Side-chain swaps in a minibinder against an Lcl C-terminal domain-containing protein

The binder covers a surface of strands and loops on an Lcl C-terminal domain-containing protein from Alphaproteobacteria, where aromatic side chains lie among charged and polar ones. The starting design, 75 residues long, meets this surface with its second and third helices. All structures and effects on binding are computed, and none has been tested by experiment.

Target sequence: MRPFKLKNNFIHKLQKKKYYLIIIILLNISTNNLNANNYLYEKDHLILDLKNNIYWLRCSVGQIWNNGSCSGKAVKLNMKQVQQAKKIAKKDLGGNWRLPTRKELESIVCKKCNIPKINDIYFPNTPYEPFWTGDKNGWSKRFYWSVNFFTGHTFGRFTPEIPNFVRFVKEK

Starting binder sequence: MTEDEKKAKELIEEAEEILEEAKELHENGELTDDMVQPIYMQQHPLQKKLFKLGGKEEVEELADANQEFLEEIDS

A model of the two together, with the target as the first chain:
């Protein structure tokens, strides 16, 4: 196994400089032809996901959809609190909201994106922290799977009393 | 060395020590499933602090090393 090793060039990066006008102008000229995902469609406060056949809330729980974005601070919830949040979401938004499955939540990870590892046009202001899935770990059912949008990696050993962030889905 | 550079170096060393200790426990047959969650919860804040100091590449290397280890213990 290769030993873990960090490069000394990190020190030079702490002395950052700003220069961004040239890059922004070039990207704006070509952005109309970029299409990152053909299966995700904006529907106001929702994303329609034709691959998984679900709707996503665009905001993390605790945020408010406002002026085309997600305002306010997201909240971390343990699994008991998630059940209460589902009832609130049903009352406030209608529909039957649930945690995504592991496969569903992994499908919106964007490994090539800057942190957070998610398309921030579709899912603005997503915390770069672990998010709950509704899937238990098959090897040890006291644990649940989560997806961490800081790294894009999945972690399978959180117990239900740990508070994590939440993004609800509902069936199409 | 600036204060930020000193702090970043300390964060990297701490994260590497945590992972190395976890690997040693695993090699010795002493790493239990209940120990993995606290190790992850120690690592994540260190990586976030390092990211705020501008260490994106270093964070990705630490996160990838952690993930490689997690996949090994799950195999």
């Amino acid at each position: 196994m290769r030993p873990f090793k960090l490069k000394n060039n990190f020190i030079h990066k702490l002395q950052k400089k700003k220069y961004y006008l040239i890059i922004i102008i070039l990207l704006n000229i070509s952005t109309n032809n970029l299409n990152a995902n053909n299966y995700l469609y904006e529907k106001d406060h929702l994303i329609l996901d034709l691959k998984n056949n679900i709707y996503w809330l665009r905001c993390s729980v605790g945020q408010i959809w406002n002026n085309g974005s997600c305002s306010g601070k997201a909240v971390k919830l343990n699994m008991k609190q998630v059940q209460q949040a589902k009832k609130i979401a049903k009352k406030d938004l209608g529909g039957n909201w649930r945690l995504p499955t592991r496969k569903e939540l992994e499908s919106i990870v964007c490994k090539k994106c800057n942190i957070p590892k998610i398309n921030d046009i579709y899912f603005p202001n997503t915390p770069y922290e672990p998010f709950w899935t509704g899937d238990k770990n098959g090897w040890s059912k006291r644990f649940y799977w989560s997806v961490n949008f800081f790294t894009g990696h999945t972690f399978g050993r959180f117990t239900p009393e740990i508070p994590n962030f939440v993004r609800f889905v509902k069936e199409k | 060395m600036t204060e930020d550079e000193k702090k970043a170096k300390e964060l990297i060393e701490e994260a590497e020590e945590i992972l190395e200790e976890a690997k040693e426990l695993h090699e010795n047959g002493e790493l239990t499933d209940d120990m993995v969650q606290p190790i992850y919860m120690q690592q994540h804040p260190l990586q976030k602090k390092l990211f705020k100091l501008g260490g994106k590449e270093e964070v990705e290397e630490l996160a990838d090393a952690n993930q490689e280890f997690l996949e090994e213990i799950d195999s």

1. Leucine in place of Lys9, with methionine in place of Gln47, is predicted to be beneficial. Leu9 gives helix 1 a contact with target Phe10 that lysine lacked, while Met47 in helix 2 lies against target Phe150, as glutamine did. The pose shifts, and binder His44 loses its hydrogen bond to target Asn148. Nonpolar side chains plausibly suit both rings, although neither swap can be credited alone. Both are carried forward.

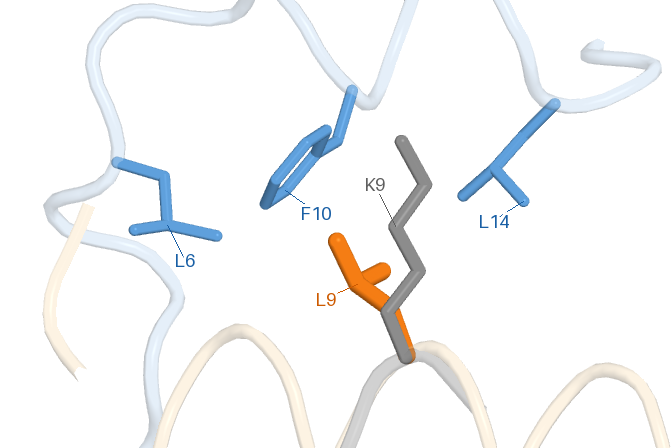
Leucine (orange) in place of Lys9 (gray), with target Leu6, Phe10 and Leu14 (blue) and the old binder overlaid on the new pose. Throughout, dashed lines are the polar contacts of just the one model drawn; the text follows the consensus of the predictions, so the two can differ.

2. Valine in place of Asp74, in helix 3, is predicted to be deleterious relative to the best design so far. Valine still touches target Trp139 but cannot keep the salt bridge to target Arg157. That loss appears to outweigh new contacts between helix 1 and target Phe4 and Lys5, and Asp74 stays.

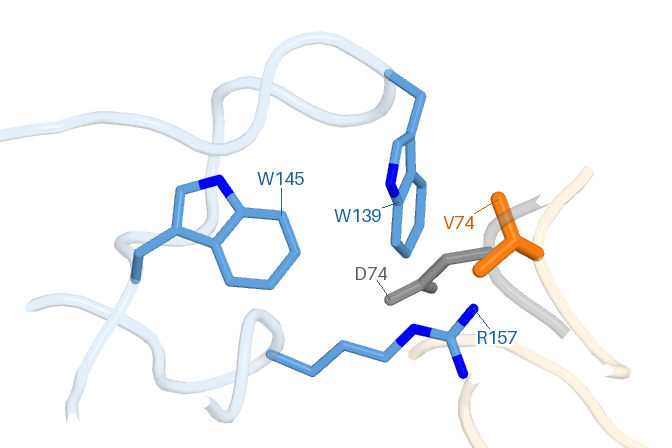
Valine in place of Asp74, with target Trp139, Trp145 and Arg157.

3. With tryptophan in place of Ile73, the predicted effect is deleterious. Both side chains rest against target Arg157, and binder Glu16 gains contact with target Phe4, so the contacts do not explain the decline. Isoleucine is retained.

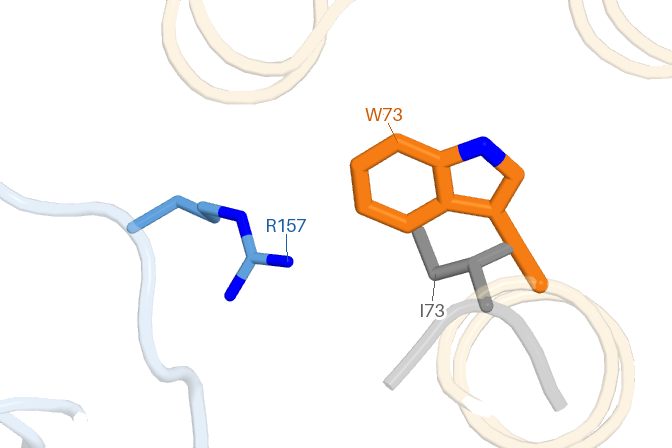
Tryptophan in place of Ile73, with target Arg157.

4. Phenylalanine in place of Gln37 and tryptophan in place of Glu60 are together predicted to be strongly deleterious. Gln37 touches target Phe158 and Ile162 and hydrogen-bonds to Thr159, while Glu60 in helix 3 pairs with target Lys117. The bulky replacements are ill suited to those polar interactions, but this candidate cannot be placed reliably on the target, so its contacts are unknown. It is set aside.

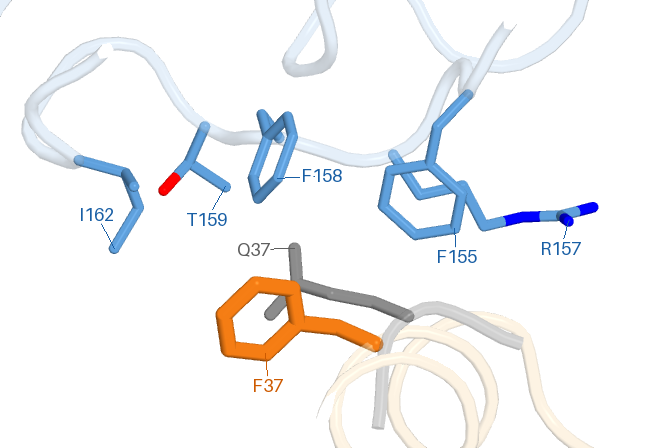
Phenylalanine in place of Gln37, with target Phe158, Thr159 and Ile162.

5. Glycine in place of Lys6, combined with arginine in place of Lys48, is predicted to be strongly deleterious. Arg48 keeps the salt bridge to target Glu129 but gives up lysine's packing against Tyr128, Glu129 and Phe150. Binder His44 also loses its hydrogen bond to Glu129 and its contact with Phe150. Position 6 makes no lasting contact in either form, though glycine could weaken helix 1. Neither swap is kept.

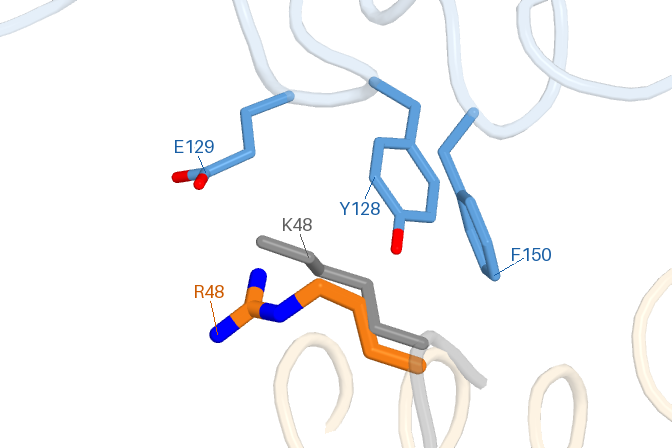
Arginine in place of Lys48, with target Tyr128, Glu129 and Phe150.

6. For serine in place of Thr32 and glutamate in place of Tyr40, the prediction is strongly deleterious. Tyr40 in helix 2 hydrogen-bonds to target Asn148 and lies against Phe155 and Phe158, whereas glutamate retains only Phe155. Binder His44 gains a bond to Asn148 but loses its Glu129 bond and Phe150 contact on the target. Since loop position 32 does not engage the target, exchanging a ring for a charge among aromatic residues is the likelier cause. The pair is dropped.

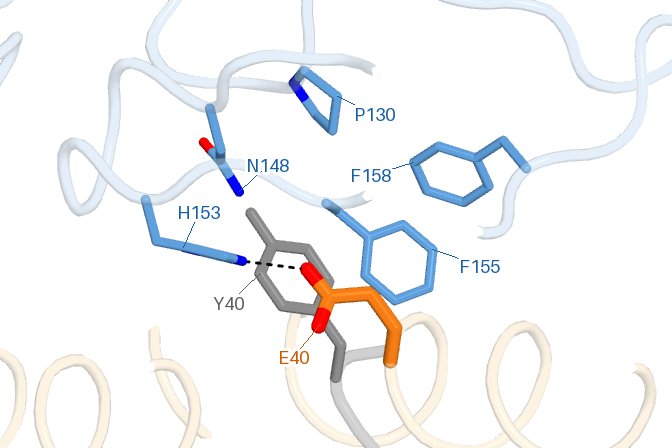
Glutamate in place of Tyr40, with target Asn148, Phe155 and Phe158.

7. Glutamate in place of Leu9, with serine in place of Gln37, is predicted to be neutral. Position 9 lets go of target Phe10. In a shifted pose, Ser37 loses target Thr159 and Ile162, keeps Phe158 and gains Phe155. The hydrogen bonds to Thr159 thus seem dispensable in this setting. The best design so far is unchanged.

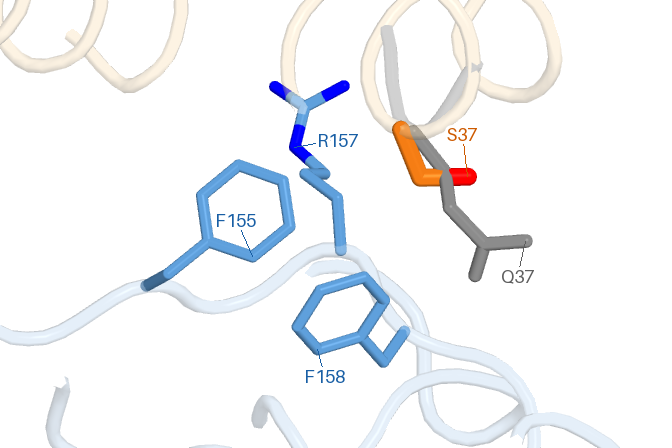
Serine in place of Gln37, with target Phe155, Arg157 and Phe158 and the old binder overlaid on the new pose.

8. A strongly deleterious effect is predicted for tyrosine in place of Gly54 together with threonine in place of Asp64. Asp64 in helix 3 hydrogen-bonds to target His153, whereas threonine only grazes it and Thr151. The pose shifts, and despite some new contacts, binder His44 and Lys56 lose their hydrogen bonds to target Glu129 and Asn114, and binder Lys48 leaves target Phe150. Tyr54 finds no stable partner on the target and may strain a loop suited to glycine. Both swaps are discarded.

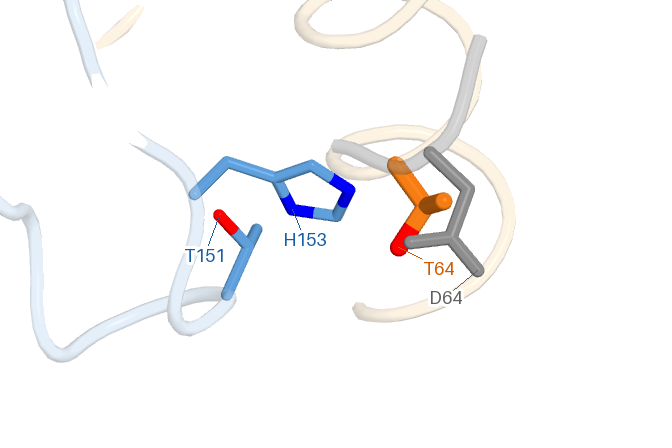
Threonine in place of Asp64, with target Thr151 and His153 and the old binder overlaid on the new pose.

9. Valine in place of Asp64, on its own, is predicted to be neutral. The hydrogen bond to target His153 disappears, as does the salt bridge from binder Glu60 to target Lys117, so neither appears essential. This casts suspicion on Tyr54 in the preceding candidate, although threonine and valine need not behave alike. Asp64 remains.

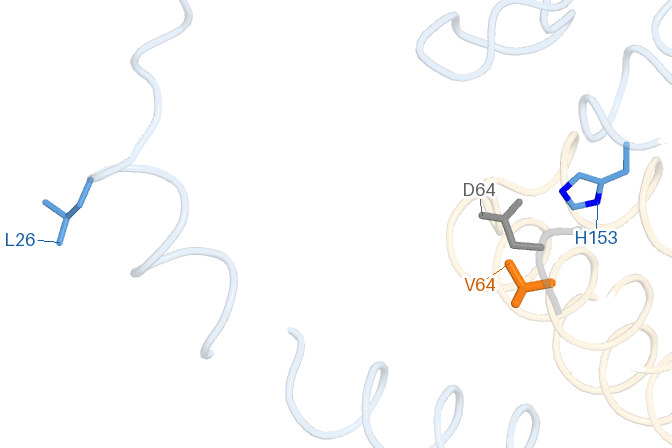
Valine in place of Asp64, with target Leu26 and His153.

10. Tyrosine in place of Leu70, in helix 3, is predicted to be beneficial. Both residues meet target Phe155, but an aromatic ring may fit against it better. Nearby, binder Gln67 gains a hydrogen bond to the backbone of target Thr154, and binder Glu16 and Glu58 reach target Phe4 and Lys13, respectively. This candidate becomes the best design so far.

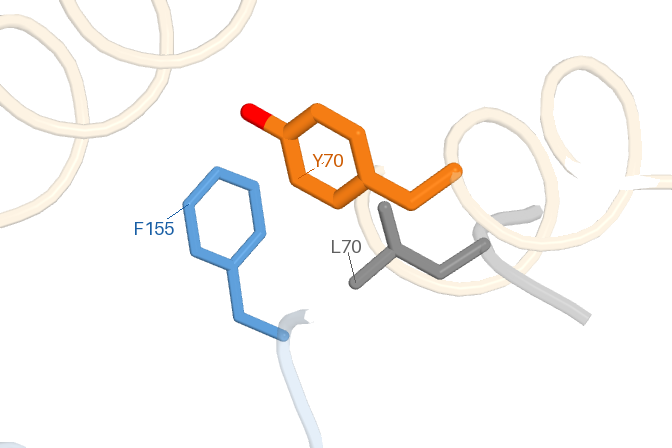
Tyrosine in place of Leu70, with target Phe155.

11. Valine in place of Asp34 and glutamine in place of Tyr70 are jointly predicted to be strongly deleterious. Val34 in helix 2 forfeits the salt bridge to target Arg142. Gln70 still touches target Phe155 and adds hydrogen bonds to the backbone of Thr154 and Gly156. These apparently fail to make up for the lost charge, the lost ring or both, and neither swap is adopted.

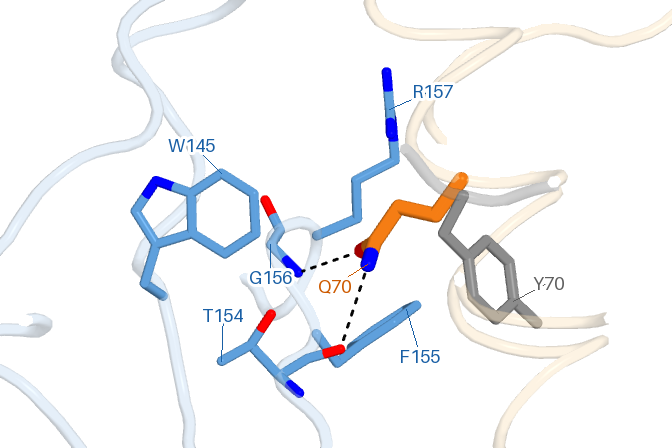
Glutamine in place of Tyr70, with target Thr154, Phe155 and Gly156.

12. With glycine in place of both Asp34 and Phe51, the predicted effect is strongly deleterious. The salt bridge to target Arg142 is lost again. Phe51 lies against target Ile115 and Phe150, whereas glycine scarcely reaches Phe150, and binder Met47 also leaves that ring. The glycines may destabilize helix 2 as well, so the causes cannot be separated. Asp34 and Phe51 stay.

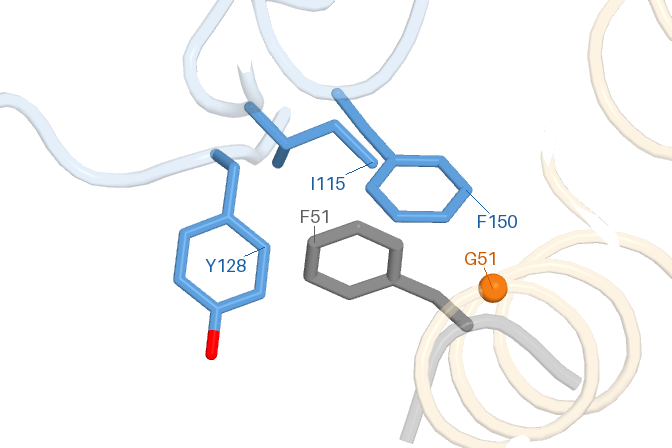
Glycine in place of Phe51, with target Ile115, Tyr128 and Phe150.

13. Aspartate in place of Glu5, with alanine in place of Asp33, is predicted to be neutral. Asp5 in helix 1 keeps target Leu14 but loses the salt bridge to target Lys17. Ala33 in helix 2 loses the salt bridge to target Arg157, yet bonds to it through its own backbone and touches Trp139 as well as Phe143, which may compensate. The swaps are not carried forward.

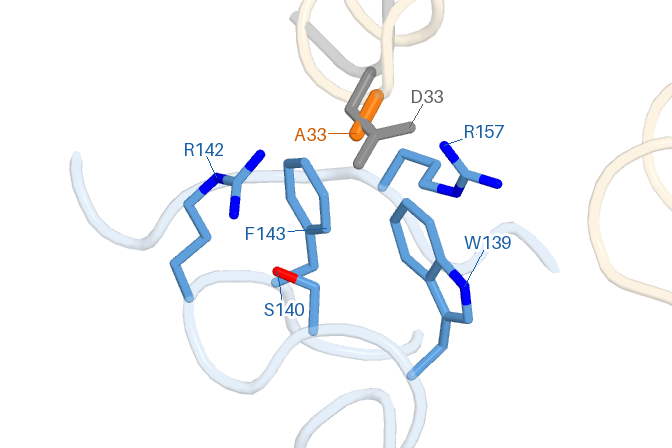
Alanine in place of Asp33, with target Trp139, Phe143 and Arg157.

14. Valine in place of Glu16 and tyrosine in place of Asp33 are predicted to be deleterious in combination. Val16 touches target Phe10 but surrenders packing against target Phe4 and Leu6 and hydrogen bonds to the backbone of Leu6 and Lys7, and other helix 1 contacts lapse. Tyr33 reaches target Trp139 while losing Phe143 and Arg157, both of which alanine held. Either set of losses could be responsible, and the pair is rejected.

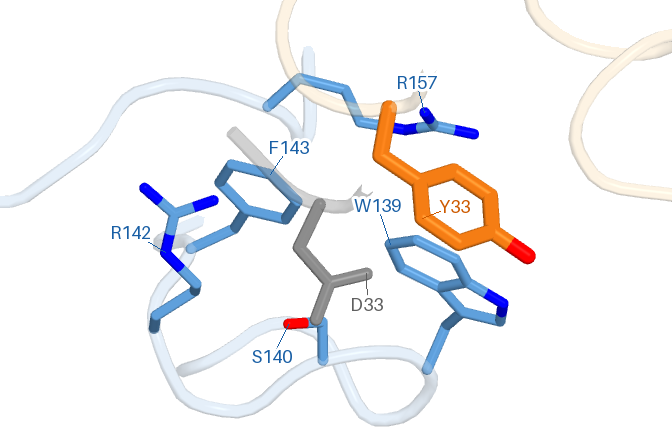
Tyrosine in place of Asp33, with target Trp139, Phe143 and Arg157.

15. For asparagine in place of Gln43 and lysine in place of Pro45, the prediction is beneficial. Neither position has a persistent target contact before or after. Elsewhere, binder His44 regains its hydrogen bond to target Asn148, and binder Ile73 engages target Arg157 by packing and a backbone hydrogen bond, while packing against target Asn114 and Lys13 is lost. Because proline interrupts helical hydrogen bonding, its removal may steady helix 2, though that swap is not tested alone. Both enter the best design so far.

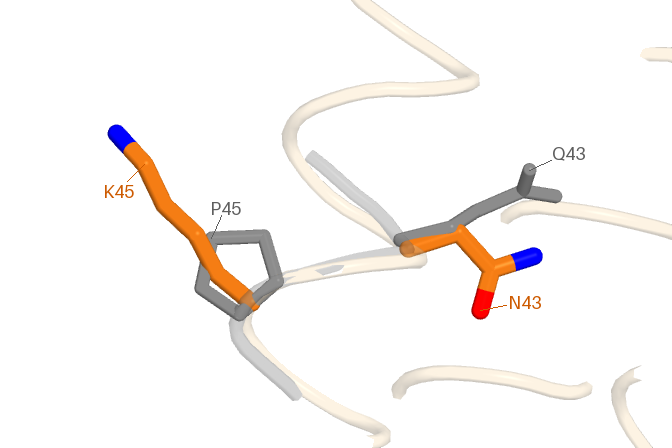
Asparagine and lysine in place of Gln43 and Pro45, with the old binder overlaid on the new pose and no target residue near enough to draw.

16. Serine in place of Gln37, with tyrosine in place of Met47, is predicted to be neutral. Ser37 again trades target Thr159 and Ile162 for Phe155, and Tyr47 reaches target Thr151 in addition to Phe150. These gains may offset the losses, which include the packing of binder Lys48 against target Tyr128 and Glu129. Gln37 and Met47 are retained.

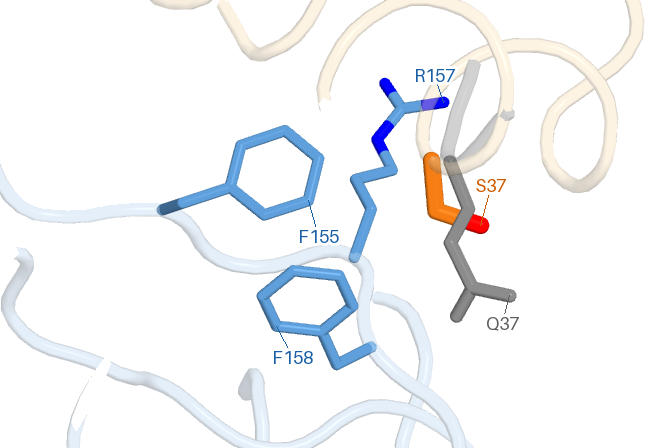
Serine in place of Gln37, with target Phe155, Arg157 and Phe158 and the old binder overlaid on the new pose.

17. Leucine in place of Asp4 and arginine in place of Glu58 have a neutral predicted effect. Neither position, in helices 1 and 3 respectively, holds a contact with the target before or after, which probably explains the tolerance of altered charge. Neither swap is kept.

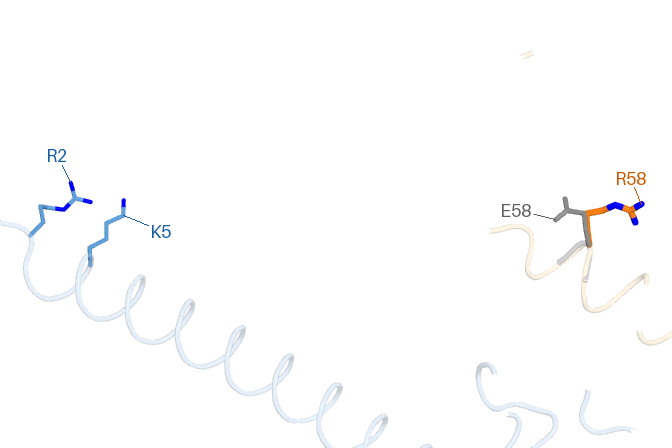
Arginine in place of Glu58, with target Arg2 and Lys5.

The best design overall is candidate 15, which carries Leu9, Asn43, Lys45, Met47 and Tyr70. Together these swaps are predicted to be strongly beneficial relative to the start, and the interface is modelled with confidence.

Final binder sequence: MTEDEKKALELIEEAEEILEEAKELHENGELTDDMVQPIYMQNHKLMKKLFKLGGKEEVEELADANQEFYEEIDS

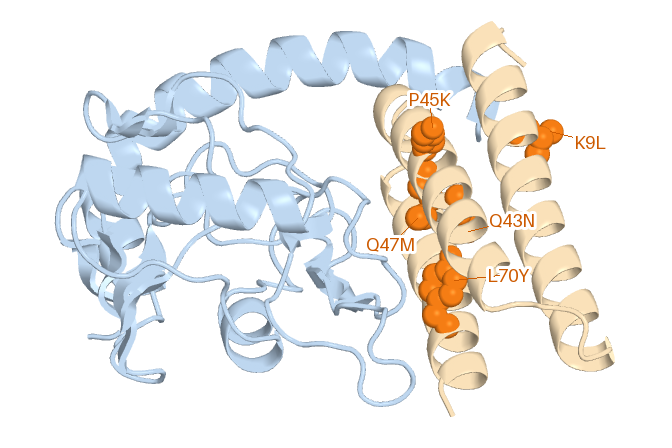
The final complex, with the target pale blue, the binder pale orange and side chains that differ from the start as orange spheres.

The predictions favor a binder that covers the target's phenylalanines with aromatic and other nonpolar groups. Binder Tyr40 and Tyr70 meet target Phe155, with Tyr40 also reaching Phe158 and Asn148. Binder Met47 and Phe51 cover target Phe150, and binder His44 and Lys48 link that ring to target Glu129. Acidic residues are favored at binder positions 34 and 74, opposite target Arg142 and Arg157. Among these preferences, only tyrosine at 70 and aspartate at 74 rest on single swaps. Binder position 64 tolerates valine, and in paired swaps 33 tolerates alanine, 37 serine and 47 tyrosine.

The predictions disfavor tryptophan at binder position 73 and valine at 74. On the weaker evidence of paired swaps, they also argue against bulky rings at 33, 37, 54 and 60, glutamate at 40, arginine at 48, glutamine at 70, and glycine or proline within the helices.